Nanobody designs against L-2-amino-thiazoline-4-carboxylic acid hydrolase

The target was this hydrolase from a Gammaproteobacteria bacterium: MKDDALRTELEGANANRAVLYYLIFVEVRNALGEDRAIEIMKRAIYQRGSETSLPIKQFSPNRIRELGEYHVKHSAGGGKLFNPEIQRLDDSAFEVLNTTCPLKQAWIDYGLTDAEVALMCDIGSAIDYGKFEGAGFTFEVDTWKPGKRGCCTLKAYAATRSEDAH

The starting nanobody, numbered sequentially along its chain, was: QVQLQESGGGLVQPGGSLRLSCIASGRTDSIISMGWFRQVPGKERTFVSGIGLSNGETYYVNSVKGRFTISRDRAKNTVYLQMNSLKPEDTAVYYCAAIPKYKRQTYWGQGTQVTVSS

Backbone model:
Amino acid sequence: MKDDALRTELEGANANRAVLYYLIFVEVRNALGEDRAIEIMKRAIYQRGSETSLPIKQFSPNRIRELGEYHVKHSAGGGKLFNPEIQRLDDSAFEVLNTTCPLKQAWIDYGLTDAEVALMCDIGSAIDYGKFEGAGFTFEVDTWKPGKRGCCTLKAYAATRSEDAH
Amino acid sequence: QVQLQESGGGLVQPGGSLRLSCIASGRTDSIISMGWFRQVPGKERTFVSGIGLSNGETYYVNSVKGRFTISRDRAKNTVYLQMNSLKPEDTAVYYCAAIPKYKRQTYWGQGTQVTVSS
């Protein structure tokens, strides 16, 4: 009961953020064109992600197993918002599928087309790039597209030891 | 670049308190978050607490939640760690860290010793 109410509030906050991302994106696109709007949005979202990178910096550059364990343990809402599913976890790579995503669901509920949802997932993924790259990991994300199960797949890898790949 | 200078460490009895300070100088407009790590001899440096400089959002490792409070003074480019209810296992060298904008390496201070001993 208490956990369900708190999860509902967390889902609502994420949904509000998702809708705001979209509405801001539309306004910037109308003013400056789509390529410029994507760039502006990703830059802002990347910076926000970088602000959250400090806790995982402790695992940089090569403690990937510990990074993955930490990430899953600290997934939002006790893991109930994104329901992460580990695809790979070893000393060189951490790959996790978010089987649900409150942002994607909010865009769907708001009436975006599949193409628009995929674009917003791509834009929103900049937060993960900021977080993991800001901490010194090599990172990529396989963002949601129509037909993909769940939502985005996050992939983090060790950087080179002699000089971090920043 | 950015230089970080810690202060406030020392010797304290269990249950006591200390306040650490970290002053950032140089290109401080390039920093987006700051925080504290600690290191016990022979072990890896571990995260303690952090704060986002744009929005004030705070982060803590579970073992210090409720006992430590991180805060900032924007005007002085200073971050503080208030350490209450100190335990012997809090004994370590505490390092200030700063995360810069974009893909740059973390900046580290020189460290300040905290010793909790009865």

All structures and outcomes here were computed, and none was tested by experiment.

For the I32V/R104S mutant, binding to the target probably improved. In CDR1, the shorter V32 still lay against target S50 and E51 but no longer reached Q47, while position 104 in CDR3 had no stable contact before or after. The binder shifted, losing some framework packing and the hydrogen bond from its S54 to target E51, but bringing S33 onto target L54 and bonding the K101 backbone to target S50. Neither mutation could be credited alone, and the pair became the incumbent, the design on which the next mutant was built.

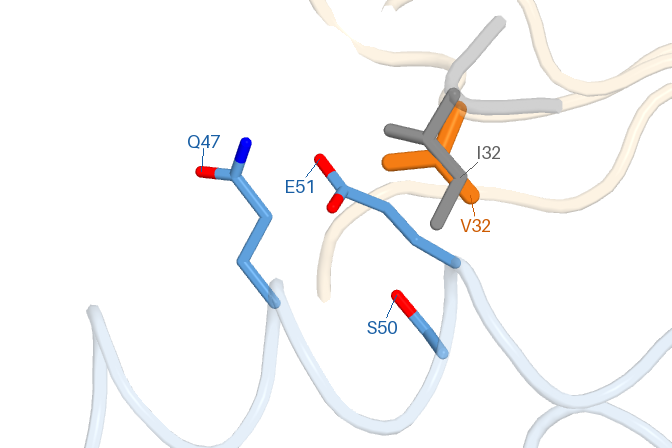
I32V beside target Q47, S50 and E51, with the old side chain gray, the new one orange and target residues blue. Only one of the repeated predictions is pictured each time, with dashes for its possible hydrogen bonds; the description keeps to bonds found in a majority of the models.

Once S33V/N55S/Y59F was introduced, the nanobody became a tighter binder in the prediction. V33 covered target E51 as well as target L54. In CDR2, S55 only grazed the target, as asparagine had, and F59 rested on target T52 and P55 instead of L54 and P55. Framework F37 gained packing, and binder E44 formed a salt bridge with target R63. More nonpolar surface plausibly suited this helical face, and all three mutations were kept.

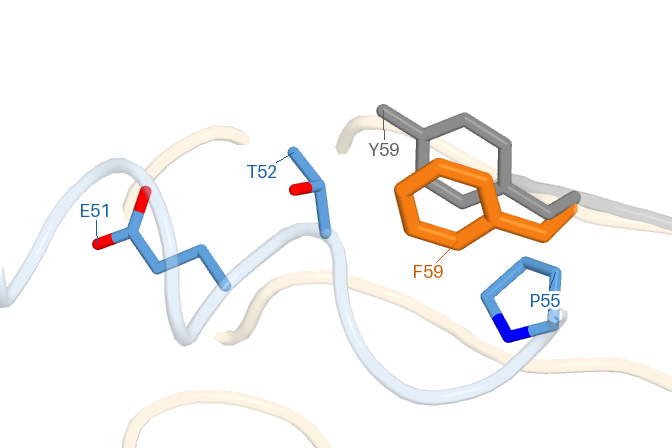
Y59F near target E51, T52 and P55, with the old binder laid onto the new pose.

Scoring S54L/K103S suggested better binding. Binder S54 had lacked a lasting contact, whereas leucine lay against target Q47 and E51. The backbone of binder residues 53 to 55 and the S55 hydroxyl now hydrogen-bonded to target E51, while S103 merely brushed target G134 where lysine had held nothing. The CDR2 grip on the glutamate was the likelier cause, although the mutations were not separated. Both joined the incumbent.

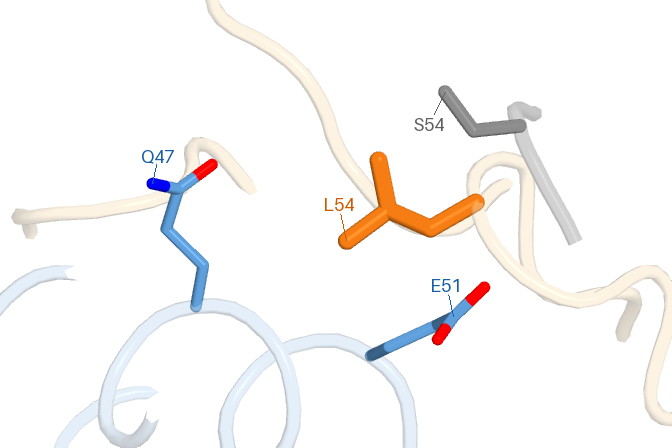
S54L with target Q47 and E51.

For the L53M/Y102F mutant, binding probably deteriorated. M53 lost the backbone hydrogen bond that L53 had made to target E51. In CDR3, F102 stayed on target R43 and Y46 but gave up the tyrosine's packing and hydrogen bond with Q47, and the K101 backbone let go of target S50. These polar losses may have explained the decline, and the incumbent stayed.

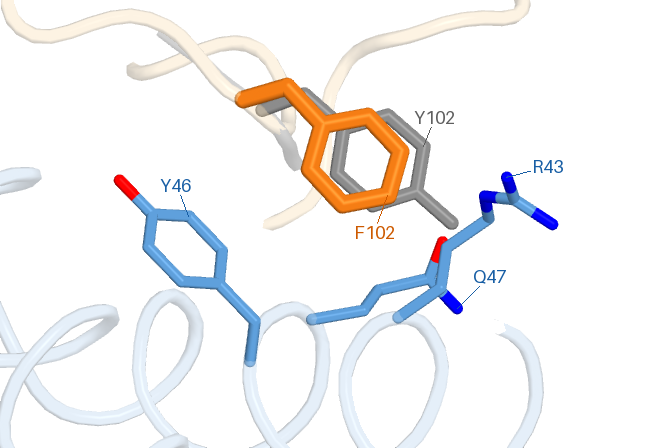
Y102F with target R43, Y46 and Q47.

With G35V/S55R/Y102W, the nanobody was predicted to become a far weaker binder. It could not be placed reliably, so only the old contacts offered clues: G35 had sat close to target L54, S55 had bonded to target E51, and Y102 had covered target R43, Y46 and Q47. Every replacement was larger, making crowding a reasonable guess. None was kept.

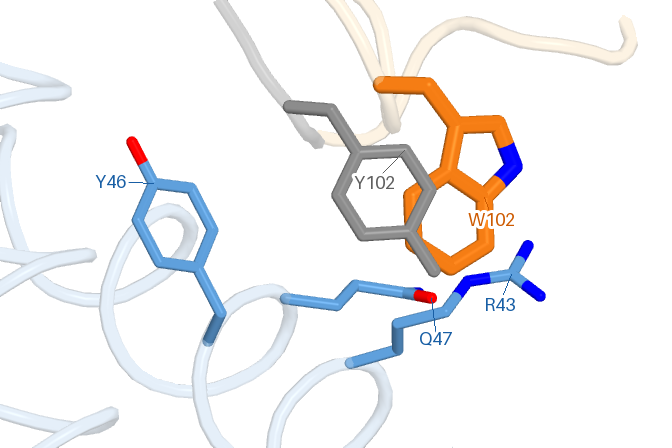
Y102W with target R43, Y46 and Q47.

Scoring V32K/L53Y/I99Q suggested much poorer binding, with no dependable model of the complex. V32 had lain on target S50 and E51, the L53 backbone had bonded to target E51, and I99 in CDR3 had covered target S53, L54 and G134. Putting a charge and an amide into nonpolar packing sites may have been costly, as may the bulk of Y53. The incumbent was retained.

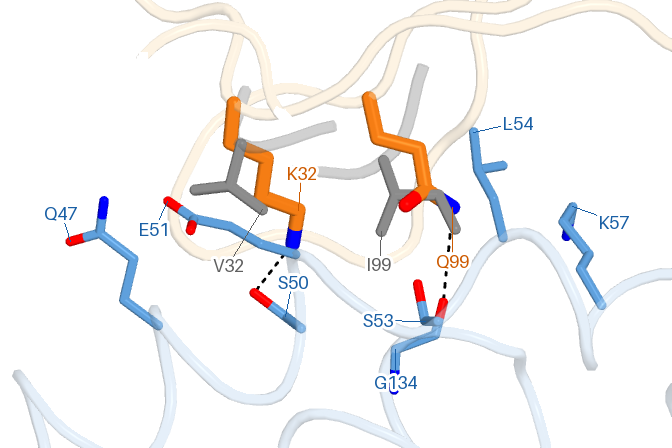
I99Q and V32K among target Q47, S50, E51, S53, L54, K57 and G134.

For the V33R/F59D mutant, binding probably deteriorated sharply, and no trustworthy pose emerged. V33 had packed against target E51 and L54, and F59 against target T52 and P55. Arginine might seem a partner for the glutamate, but both mutations put charges where nonpolar side chains had fitted, which presumably carried a desolvation cost. They were discarded.

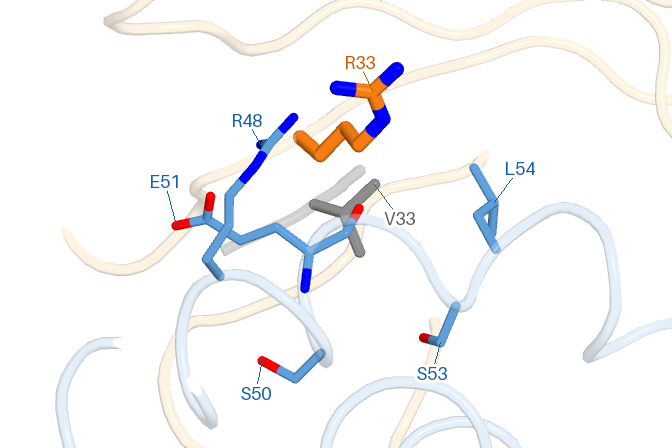
V33R with target R48, S50, E51, S53 and L54.

Once V33R/F59V was introduced, the expected binding was also far weaker than the incumbent's, again without a reliable pose. Keeping position 59 nonpolar thus did not rescue the design. Suspicion fell on R33, perhaps too long for the space beside target E51 and L54, although valine may also have been too small to replace the ring on target T52 and P55. Neither mutation was kept.

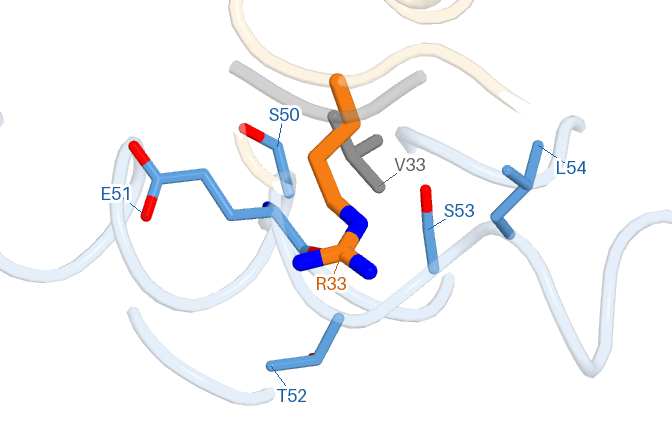
V33R with target S50, E51, T52, S53 and L54.

Scoring L53M/F59Y/K101L suggested poorer binding. Y59 preserved the ring's packing and added a hydrogen bond to the target E51 backbone, and L101 reached target Y46 as well as Q47. However, the backbone bonds from position 53 to target E51 and from 101 to target S50 disappeared, as did the Y102 bond to target Q47. The losses apparently outweighed the gains, and the incumbent stood.

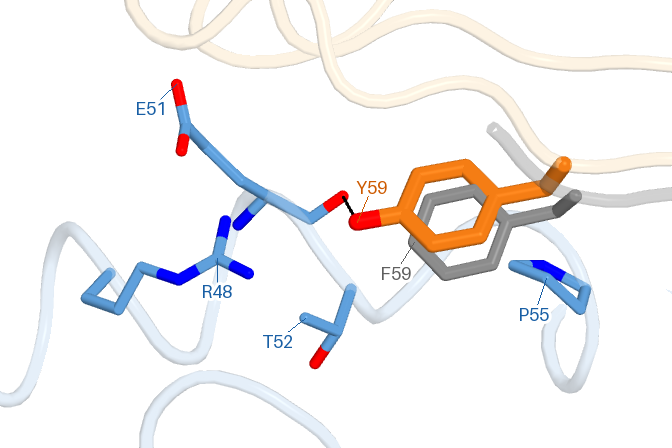
F59Y with target R48, E51, T52 and P55.

For the L53M/Y102F/S104R mutant, binding probably improved. S104 had only skimmed the surface, but R104 lay against target E133, formed a salt bridge with it and hydrogen-bonded to the target F137 backbone. M53 kept the backbone bond to target E51, and F102 covered target R43, Y46 and Q47 without the tyrosine's hydrogen bond. Because L53M/Y102F alone had lost to the same incumbent, the gain could be assigned to S104R in this setting. The starting design's R104 had made no stable contact, so its value seemed to depend on the intervening changes. All three mutations were carried forward.

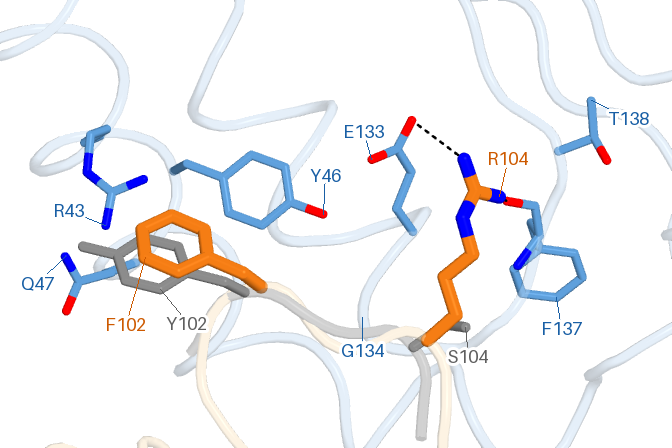
S104R and Y102F with target R43, Y46, Q47, E133, G134, F137 and T138.

With G35W/S103R/T106Q, the nanobody became a far weaker binder in the model. W35 pressed on target L54 and K57, where glycine had hardly met L54. R103 lost the serine's light touch on target E133 and G134, and Q106 kept a hydrogen bond to target K57 but not the threonine's packing. The binder moved, pulling F37 off target L54 and Q58 and F47 off target P55, which suggested that tryptophan had wedged the framework away. The mutant was dropped.

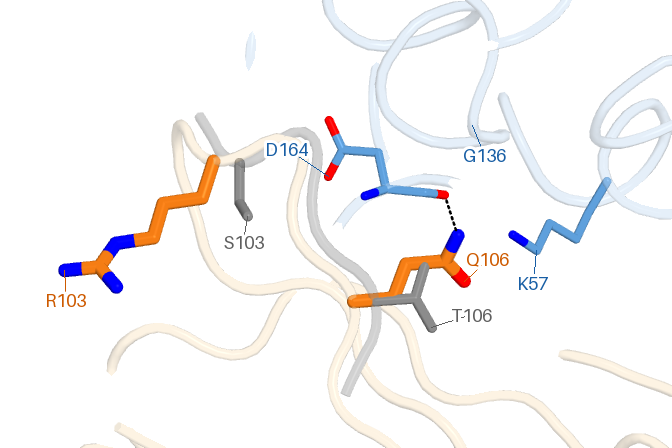
T106Q and S103R near target K57, G136 and D164, with the old binder laid onto the new pose.

Scoring V32N/F59Y/F102D suggested much poorer binding. N32 exchanged packing on target S50 for hydrogen bonds to S50 and the Q47 backbone, and Y59 held target T52 and P55 but not E51. D102 scarcely reached target Y46, leaving the patch formerly under the ring uncovered, and M53 and R104 each lost a hydrogen bond. The new polar contacts seemed a poor trade for aromatic packing, and the incumbent remained.

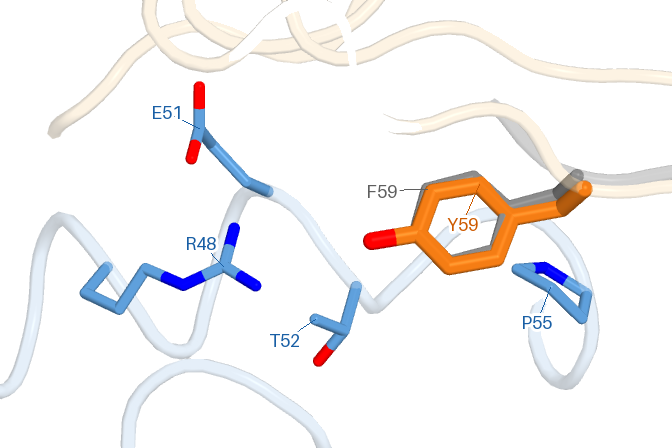
F59Y with target R48, E51, T52 and P55.

For the S55A/F59D/I99L mutant, binding probably deteriorated greatly. A55 lost the serine's bonds to target E51, D59 retained only a glancing contact with target P55, and L99 no longer packed against target L54 and G134. The binder shifted, and M53 also released target E51. Several anchors went together, so no single mutation could be blamed, and none was adopted.

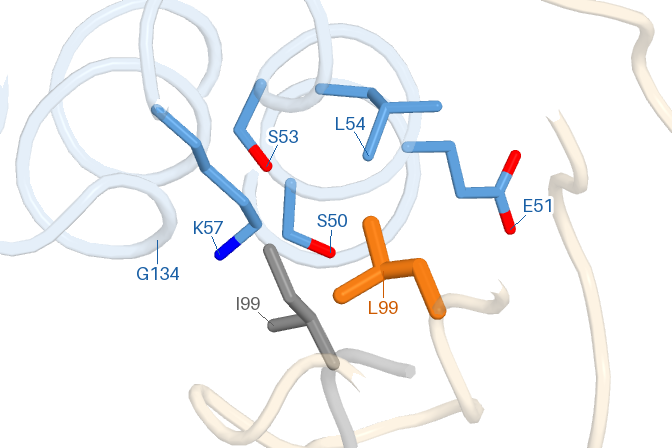
I99L with target S50, E51, S53, L54, K57 and G134.

Once V33R/E57Q/I99L was introduced, predicted binding became far weaker, and the complex could not be modelled with confidence. The mutations removed the charge that paired binder E57 with target R48 and replaced the beta-branched V33 and I99, both of which had rested on target L54. The result fitted the other V33R mutants without isolating a cause, and the incumbent was unchanged.

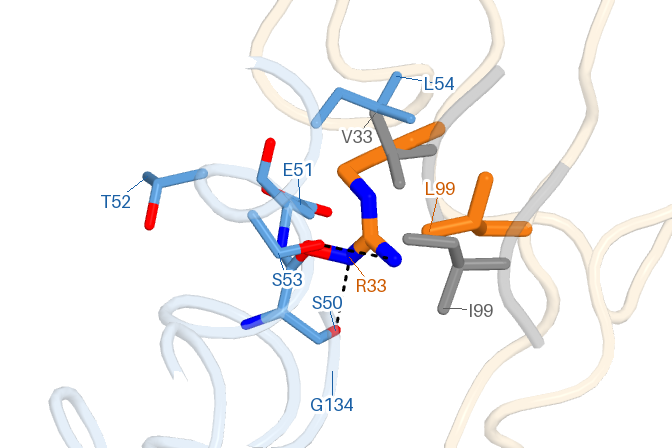
V33R and I99L with target S50, E51, T52, S53, L54 and G134.

Scoring E57Y/K101R suggested poorer binding. Y57 only brushed target R48, where glutamate had formed a salt bridge, while R101 lay on target Q47 as lysine had. M53 lost its bond to target E51, and F102 slipped off target Q47. The missing charge pair was the simplest explanation, and the mutations were not kept.

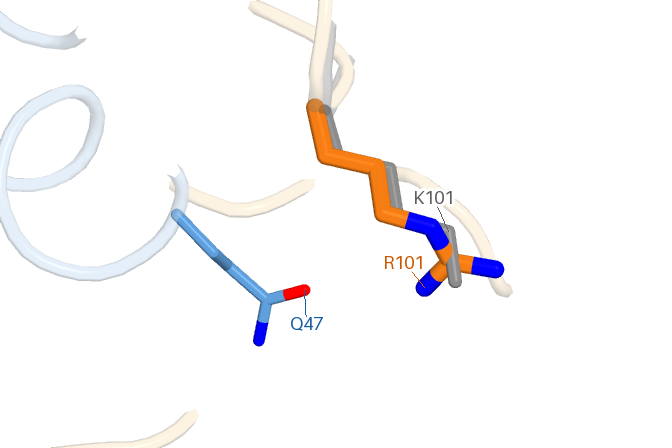
K101R with target Q47.

The best design overall was the L53M/Y102F/S104R mutant, which differed from the start by I32V/S33V/L53M/S54L/N55S/Y59F/Y102F/K103S, position 104 having returned to arginine. Its interface was modelled with confidence, and it was predicted to bind far better than the start. Its sequence was: QVQLQESGGGLVQPGGSLRLSCIASGRTDSIVVMGWFRQVPGKERTFVSGIGMLSGETFYVNSVKGRFTISRDRAKNTVYLQMNSLKPEDTAVYYCAAIPKFSRQTYWGQGTQVTVSS

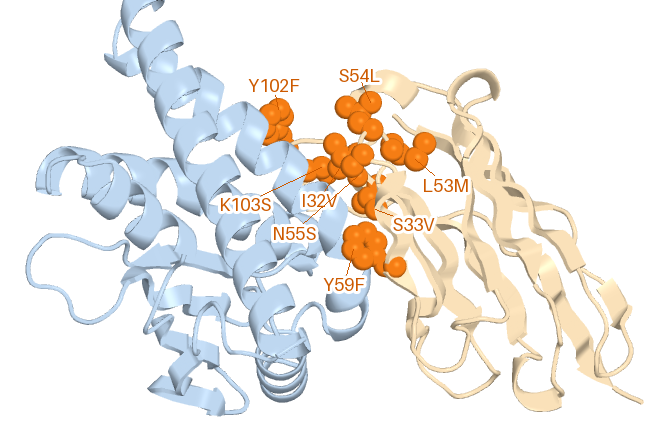
The whole final complex, with the target pale blue, the binder pale orange and side chains that differ from the start as orange spheres.

The predictions favored a binder that held target E51 with the backbone of residues 53 to 55 and the S55 hydroxyl, and covered the neighboring helical surface with nonpolar side chains. Compact, branched V32, V33 and I99 served around target S50, E51 and L54. Aromatic F37, F47 and F59 lined the stretch from target E51 to Q58, and phenylalanine or tyrosine at 102 covered target R43, Y46 and Q47, with K101 also on Q47. Around these, the favored polar pairings were binder E57 with target R48, R104 with target E133 and the F137 backbone, and T106 with target K57.

The predictions disfavored mutants with a charge at binder position 32, 33, 59 or 102, a larger residue in place of G35, or a replacement for S55, E57 or I99. Those changes always came with others, so each remained a caution rather than a proven cause. New hydrogen bonds gave no predicted benefit when the hold on target E51 loosened at the same time.